User: A glutamate stands out among the valines and glycines of one helix in this site, with a lysine and two serines of the starting binder gathered around it. The target is a TetR family transcriptional regulator C-terminal domain-containing protein from an unclassified Streptomyces, and the design is a 93-residue minibinder.

Target sequence: MLGAVRGAFDRAARTRPLLLPDALLGEVMREVLEGGGLVVGGDLRTSARLIVQVWAETLRNEELAEILRDGFDGLRAVWIPLIEAYQETGLMRADVPALDVARTMIATAQGFMAQQALFGEVPIEVLQNGLRALMSMGGDGPGAVPAVNAPVKLPS

Starting binder: MTPEEIAELFMENIEKVASSNRDVTPINIEELSPEAKKELIKRKKAKLDELKANPLDPSEIGDPKYPKYPISLFTLYLAFPLVVVLEYQKDQQ

Predicted complex (target, then binder):
């Protein structure tokens, strides 16, 4: 029944560029916060506040904490194959463990959600722009990166 | 709607949103009966357990929709049903 429709989607999808981490995380946040807001009858900030309130409650509720811990273990496992695919294709440096990248992507998303809950005026494109800027700093090759932060003599 | 039908609709809405389909009927968590919340918690647990036990096959990564879909799906199944767990616990006080 849906085979012809699936075939059309597959052909269209082959012509689209692969989402890089900045665009990817932006789209994930749009789906989770804006889309999730539609599911619960709220908006992006309402979604973020609900999620952050759960985080706060896990600090004093061991049962919730275990559920959240298990959930984040699973979330990291979902990120890892994608990150490894980026590294295998050369789109992302391969000299960093995929797990470290997964933890960082999730921490960035959590930080963005916290900003939404606390301040409520941070557009998703701010997240994408910041990630894009950070991603561009390593474009010249991994060997030069450690020397970039050498102490700079202050002007006098 | 029965508790089972409401829980099914909530889970269906999550699946739609994870695929960038915004044609969903909002469900107010605070208006859910305790029975509907309990059913949703059960279905959420079963779905997350299933995804953890049967992770997506890396050989299927070639599907252009794959990069964001599994991440959004897992995040949505974790985030909003966990809000329901918290609200259910508040109802029991």
């Amino acid at each position: 029944m849906l085979g012809a429709v699936r075939g059309a989607f597959d052909r269209a999808a082959r012509t689209r560029p692969l989402l890089l981490p900045d665009a990817l995380l932006g789209e994930v946040m749009r789906e989770v916060l804006e889309g999730g807001g539609l599911v619960v009858g709220g908006d992006l900030r309402t979604s973020a506040r609900l999620i952050v309130q759960v985080w706060a409650e896990t600090l004093r509720n061991e049962e919730l904490a275990e559920i959240l811990r298990d959930g984040f273990d699973g979330l990291r496992a979902v990120w890892i194959p994608l990150i490894e695919a980026y590294q295998e294709t050369g789109l992302m440096r391969a000299d960093v463990p995929a797990l470290d990248v997964a933890r960082t992507m999730i921490a960035t998303a959590q930080g963005f959600m916290a900003q939404q809950a606390l301040f409520g005026e941070v557009p998703i494109e701010v997240l994408q722009n910041g990630l894009r800027a950070l991603m561009s700093m390593g474009g010249d090759g991994p060997g030069a990166v450690p020397a970039v932060n050498a102490p700079v003599k202050l002007p006098s | 709607m029965t508790p089972e039908e409401i829980a099914e609709l909530f889970m269906e809405n999550i699946e739609k949103v994870a695929s960038s389909n915004r044609d969903v009927t909002p469900i107010n968590i605070e208006e859910l009966s305790p029975e509907a919340k309990k059913e949703l918690i059960k279905r959420k647990k079963a779905k997350l357990d299933e995804l953890k036990a049967n992770p997506l096959d890396p050989s299927e990564i070639g599907d252009p929709k794959y990069p964001k879909y599994p991440i959004s799906l897992f995040t949505l199944y974790l985030a909003f049903p966990l809000v329901v767990v918290l609200e259910y616990q508040k109802d029991q006080q």

How do they meet?

Expert: The binder's third helix lies along a largely nonpolar surface, while its first helix and the following loop cover the target from that glutamate, Glu31, to Gly41. All structures and binding outcomes here are computed predictions, not measurements.

User: Round 1 is I27L+F74Y+L82F. Binder Ile27 makes a backbone hydrogen bond with target Val39, Phe74 rests on target Gly74, Leu75 and Val78, and binder Leu82 meets target Val54, Leu64, Ile67 and Leu68. Is predicted binding diminished?

Expert: Yes, diminished, so the starting design remains the current lead. Leu27 keeps the backbone bond and Tyr74 adds a hydrogen bond to the backbone of target Gly71, but Phe82 lacks the contact with target Leu68. No single substitution can be blamed.

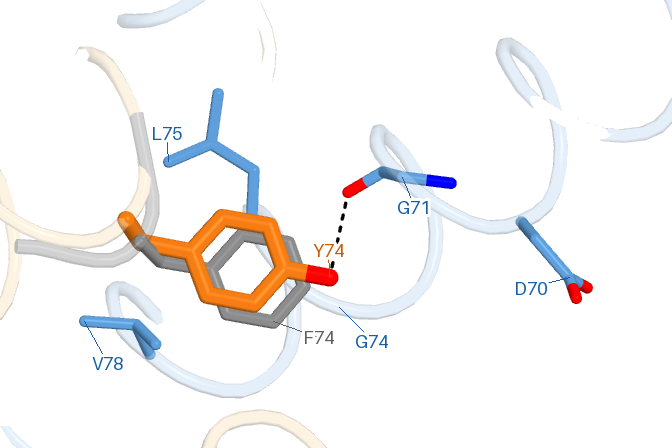
F74Y near target Gly71, Gly74, Leu75 and Val78, with the old side chain gray, the new one orange and target residues blue. Each close-up shows one of several predicted models, with close polar atoms joined by dashes; the description keeps to bonds found in a majority of the models.

User: Round 2 is P70Q, in the third helix, where binder Pro70 only grazes target Val78. Does it leave affinity intact?

Expert: Predicted affinity actually increases, making this the current lead. Gln70 also just grazes Val78, while binder Arg22 gains a salt bridge to target Glu31 and binder Ser72 loses its hydrogen bond there. Replacing proline may let the helix settle differently, but the contacts offer no clear explanation.

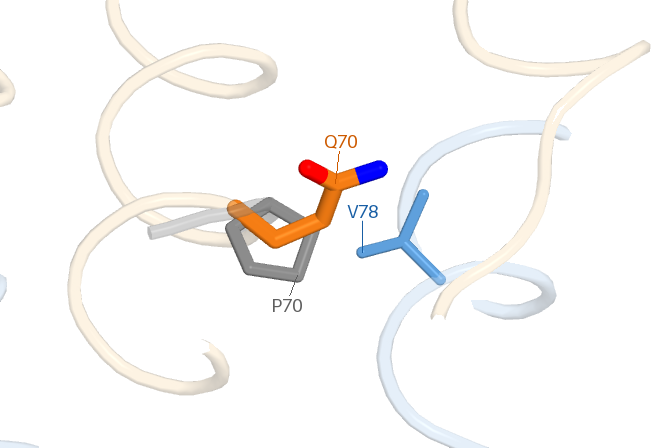
P70Q beside target Val78.

User: Round 3 is A79Q. Binder Ala79 sits against target Ile51. How is the thermodynamic favourability of binding affected?

Expert: It goes down sharply in the prediction. The binder shifts, and Gln79 only brushes target Val32, Gly35 and Gly36. A longer, polar side chain probably suits this nonpolar spot poorly.

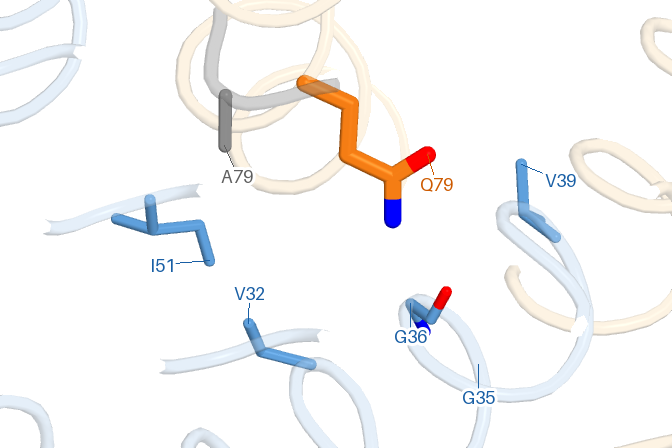
A79Q with target Val32, Gly35, Gly36 and Ile51.

User: Round 4 is L86R, late in the third helix, where binder Leu86 touches target Glu57. Tag it better, worse or tie.

Expert: A predicted tie, so it is not kept. Arg86 forms a salt bridge with Glu57 and reaches target Val54 and Leu64. The cost of taking water away from the charges may offset their attraction.

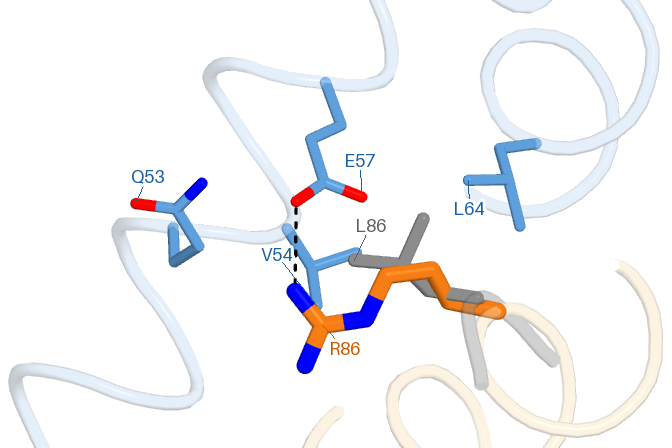
L86R with target Val54, Glu57 and Leu64.

User: Round 5 is S20G. Ser20, in a binder loop, hydrogen-bonds to target Glu31. Is binding diminished?

Expert: Yes, predicted binding is diminished. Gly20 hardly reaches Glu31. Losing the hydroxyl removes the hydrogen bond, and glycine may also loosen the loop.

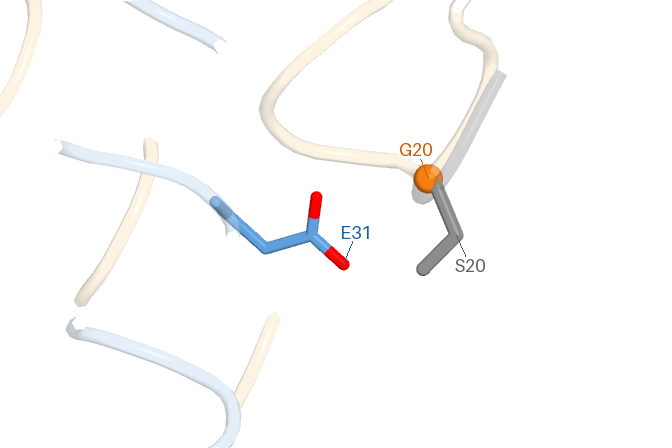
S20G beside target Glu31.

User: Round 6 is K68N+F74Y+L82Y. Binder Lys68 forms a salt bridge with target Glu31 and touches target Leu24 and Glu27, while binder Phe74 and Leu82 occupy their original nonpolar patches. Does affinity stay intact?

Expert: No, computed affinity drops steeply. Asn68 retains only Leu24, whereas both tyrosines keep their predecessors' partners. The lost salt bridge is a plausible cause, though burying a tyrosine hydroxyl could also be costly.

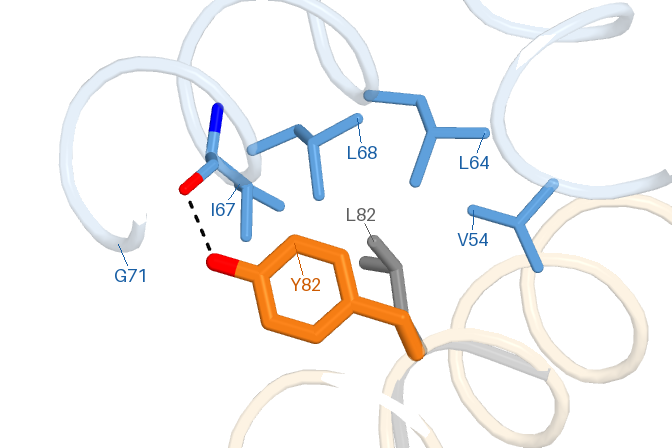
L82Y among target Val54, Leu64, Ile67 and Leu68.

User: Round 7 is V17I+P26V+F80A. In the binder, Val17 of the first helix meets target Glu31 and Gly35, loop residue Pro26 skims target Leu38, Val39 and Gly41, and Phe80 spans target Val32, Gly36, Val40, Ser47 and Ile51. What happens to the favourability of binding?

Expert: It is predicted to go down. Ile17 keeps the same partners and Val26 stays peripheral, but Ala80 merely brushes Val40, and binder Leu82 loses most of its packing. The missing ring is the likeliest cause, although this round does not isolate it.

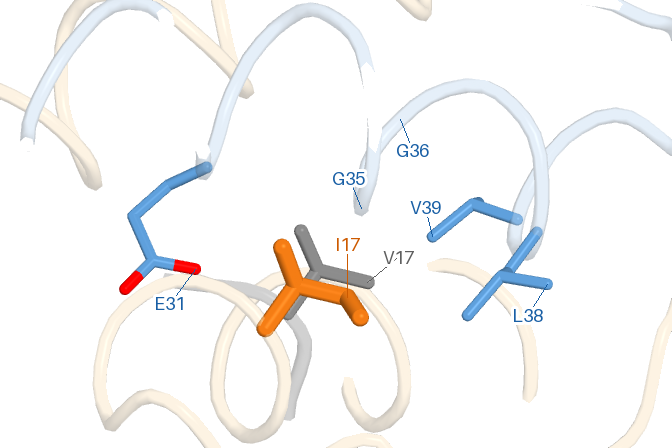
V17I near target Glu31, Gly35 and Val39.

User: Round 8 is V17I+R22S+A79F. Binder Val17 and Ala79 sit as before, and Arg22, in the binder's loop, pairs with target Glu31 while lying over target Gly35 and Leu38. Better, worse or tie?

Expert: Worse, by prediction. Ile17 again keeps its partners, and Ser22 loses the salt bridge. Phe79 reaches target Ile51, Trp55, Leu68 and Phe72, but binder Leu82 lets go of target Ile67 and Leu68. The ring may gain its contacts at a neighbour's expense.

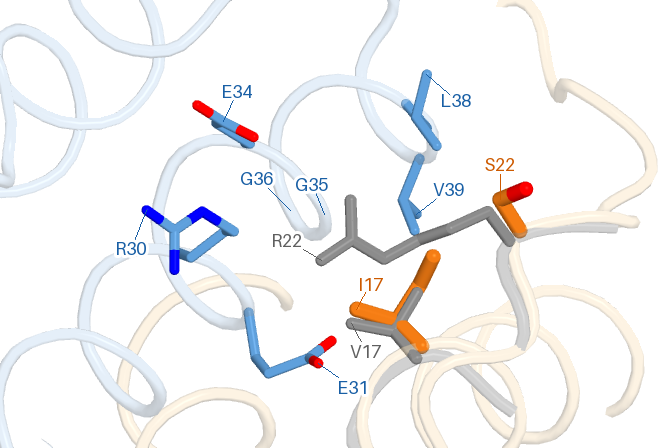
V17I+R22S with target Glu31, Glu34, Gly35 and Leu38.

User: Round 9 is S72V. Binder Ser72, in the third helix, lies against target Glu31. Is binding diminished in this variant?

Expert: Yes, modelled binding is greatly diminished. Val72 touches target Val28 as well as Glu31, yet binder Ile61, Phe80 and Leu82 each lose some packing. A branched, nonpolar side chain may crowd the glutamate and disturb how the helix sits.

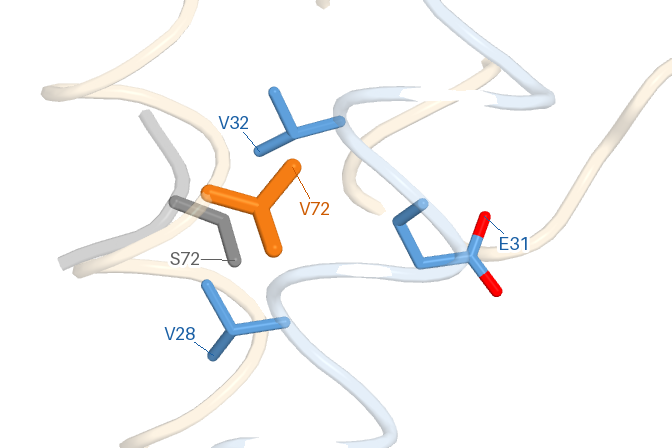
S72V with target Val28, Glu31 and Val32.

User: Round 10 is F80T, replacing the binder ring that stretches between target Val32, Val40 and Ile51. Does it leave affinity intact?

Expert: No, predicted affinity drops a long way. Thr80 holds only Val40, and nearby binder Leu82 and Val83 lose contacts too. This lone substitution suggests that the position needs bulk, in keeping with the alanine variant.

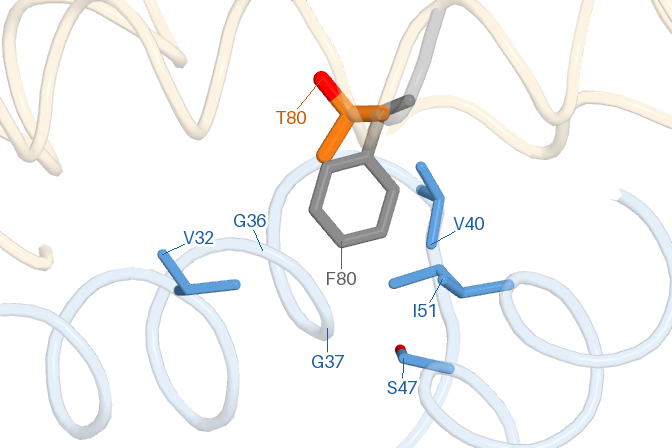
F80T with target Val32, Gly36, Val40, Ser47 and Ile51.

User: Round 11 is L76W. Binder Leu76 leans on target Val32. How does the thermodynamic favourability of binding respond?

Expert: It is computed to fall substantially. Trp76 keeps Val32 and adds target Gly36 and Val39, while binder Ser72 comes away from target Glu31. Despite touching more, tryptophan is probably too large for the helices to fit together well.

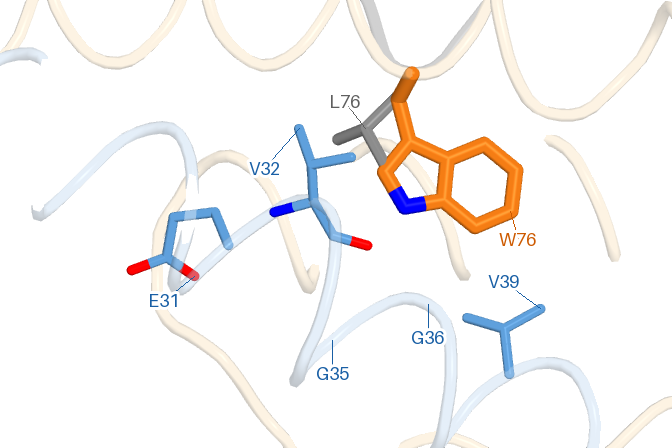
L76W near target Glu31, Val32, Gly36 and Val39.

User: Round 12 is R22Q+L56A+T75L. In the binder, Arg22 pairs with target Glu31, loop residue Leu56 skims target Pro81, and Thr75 contacts target Val32. Which tag applies: better, worse or tie?

Expert: Worse, by a wide predicted margin. The binder cannot be placed reliably on the target, so there are no new contacts to interpret and the cause stays open.

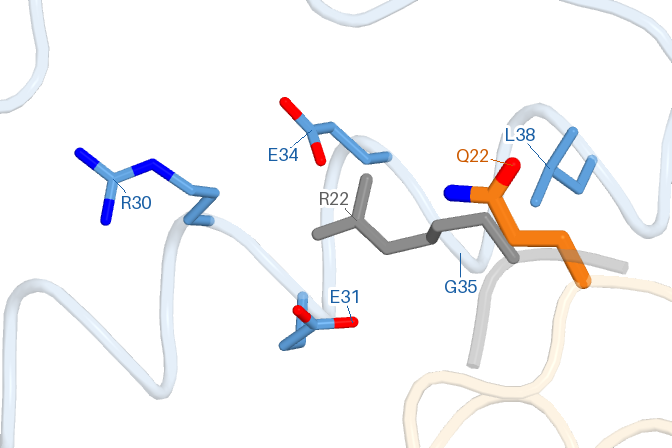
R22Q with target Glu31, Glu34, Gly35 and Leu38.

User: Round 13 is K44L+P81L+L86R. Lys44, in the binder's second helix, grazes target Ile67. In its third helix, Pro81 has no consistent target partner and Leu86 touches target Glu57. Is binding diminished?

Expert: No, it is predicted to be enhanced, and all three substitutions join P70Q in the current lead. Leu44 makes no lasting target contact, Leu81 settles against Ile67, and Arg86 lies along target Val54, Glu57 and Leu64 without a salt bridge. Replacing a mid-helix proline could improve both helix shape and packing, but its share is not isolated.

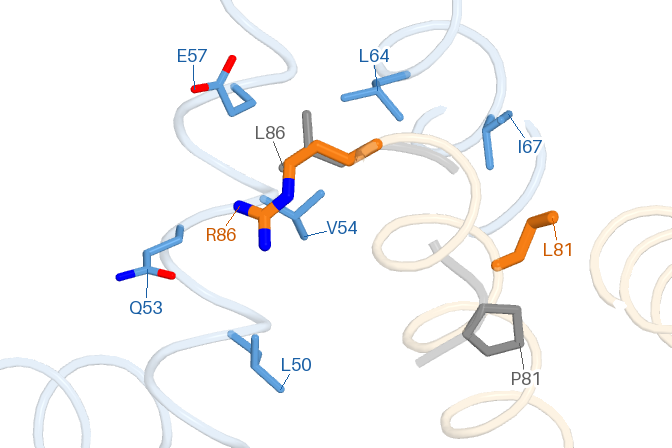
P81L+L86R with target Val54, Glu57, Leu64 and Ile67.

User: Round 14 is R22K. Binder Arg22 currently pairs with target Glu31 and rests on target Leu38. Is affinity left intact?

Expert: Yes, expected affinity is intact, and the current lead stands. Lys22 keeps Leu38 and forms its salt bridge with target Glu34 instead, suggesting that either glutamate can serve a positive side chain here.

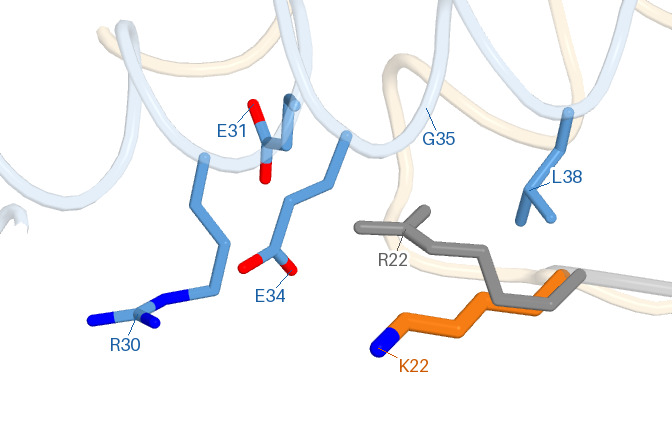
R22K with target Glu31, Glu34 and Leu38.

User: Round 15 is V83I. Binder Val83 now makes only light contact with target Leu50 and Val54. How is the favourability of binding affected?

Expert: It is essentially unaffected in the prediction, so valine stays. Ile83 sits more firmly on Leu50, but the extra carbon apparently adds little.

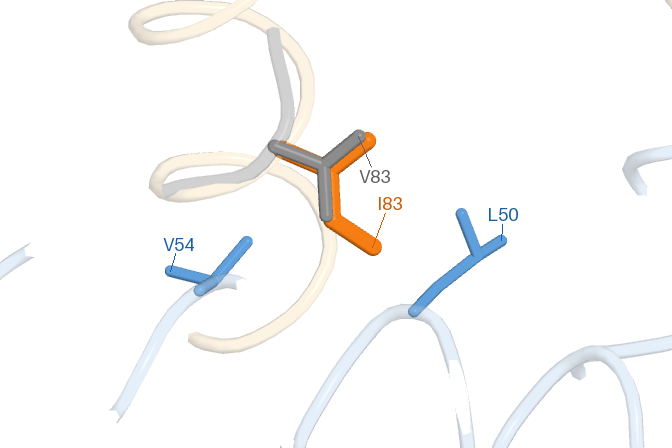
V83I beside target Leu50 and Val54.

User: Round 16 is I14L+P67K+Q70R. In the binder, Ile14 brushes target Val39, Pro67 rests on target Leu82, and Gln70 grazes target Val78. Better, worse or tie?

Expert: A computed tie, and none is kept. Leu14 closes on Val39, Lys67 adds target Leu18, and Arg70 stays marginal. Elsewhere, binder Arg22 loses its salt bridge to target Glu31 as binder Ser72 regains a hydrogen bond there, so gains and losses may cancel.

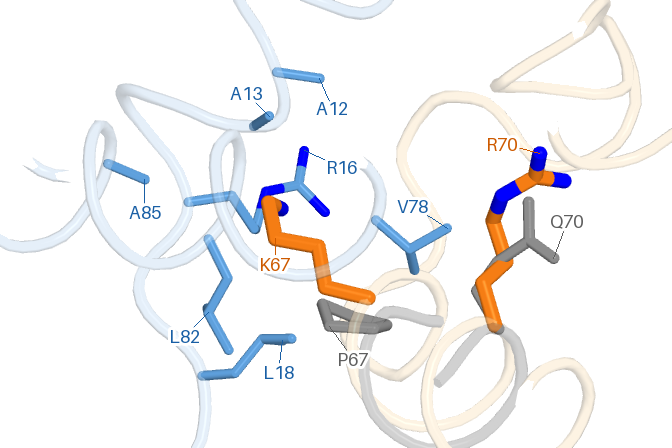
P67K+Q70R with target Leu18, Val78 and Leu82.

User: Round 17 is G62N+F74E+L81V. In the binder, loop residue Gly62 skims target Arg16 and Pro17, Phe74 covers target Gly71, Gly74, Leu75 and Val78, and Leu81 meets target Ile67. Is binding diminished?

Expert: No, predicted binding is undiminished, though the current lead is unchanged. Asn62 only brushes Pro17, Glu74 keeps the ring's partners except Gly71, and Val81 scarcely reaches Ile67. Binder Lys45 and Leu78 now contact Ile67, perhaps compensating.

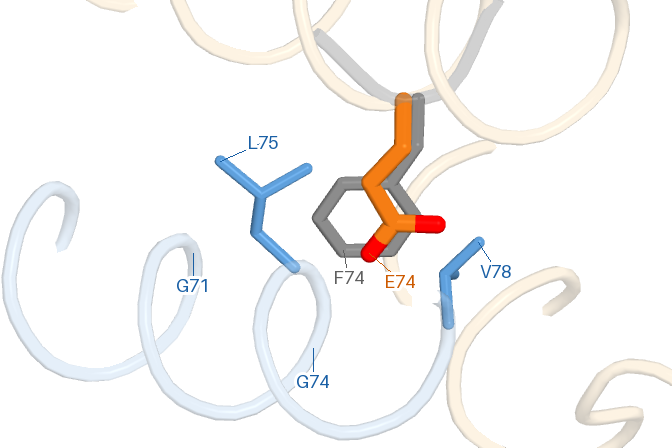
F74E with target Gly71, Gly74, Leu75 and Val78.

User: Round 18 is R86L. Binder Arg86 lies along target Val54, Glu57 and Leu64. Does restoring leucine leave affinity intact?

Expert: Yes, modelled affinity is intact, and the current lead keeps arginine. Leu86 still touches Glu57 and Leu64. Together with round 4, this suggests that the gain in round 13 comes from K44L, P81L or both.

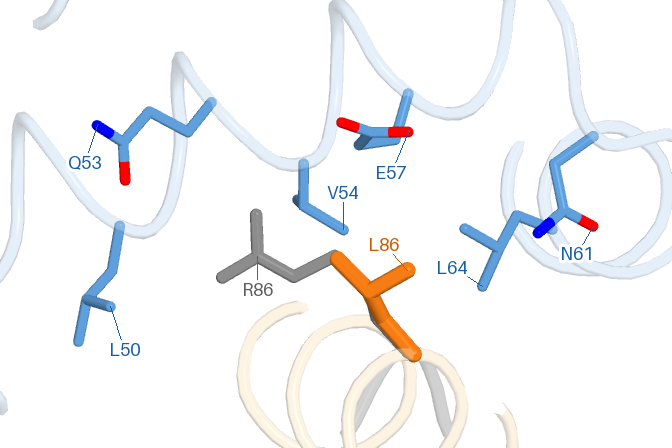
R86L with target Val54, Glu57 and Leu64.

User: Which design is best overall?

Expert: The one carrying K44L+P70Q+P81L+L86R, which is predicted to bind far better than the start and has a confidently modelled interface.

Final binder: MTPEEIAELFMENIEKVASSNRDVTPINIEELSPEAKKELIKRLKAKLDELKANPLDPSEIGDPKYPKYQISLFTLYLAFLLVVVREYQKDQQ

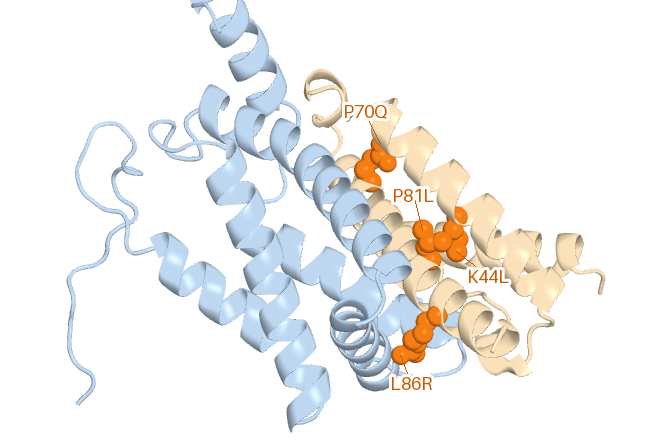
The whole final complex, with the target pale blue, the binder pale orange and the side chains that differ from the start as orange spheres.

User: What does this target want from a binder?

Expert: The predictions favor a closely fitting, mostly nonpolar helix, with polar partners arranged around target Glu31. On the binder, that means a hydrogen-bonding Ser20, a small Ser72 and probably positive side chains at 22 and 68. The helix does best with a large ring at 80, a medium-sized leucine at 76 and a small alanine at 79. Leucine also seems preferable at binder position 82, although its aromatic replacements appear only in combinations.

Both predicted gains involve removing a proline from the third helix, but only P70Q shows this in isolation. Binder positions 83 and 86 tolerate the alternatives tried, and 74 can accept glutamate alongside other substitutions.

The predictions argue against shrinking binder Phe80, stripping away the partners of target Glu31, or putting valine at 72, tryptophan at 76 or glutamine at 79. Along this helix, a bigger side chain can touch more of the target and still weaken predicted binding.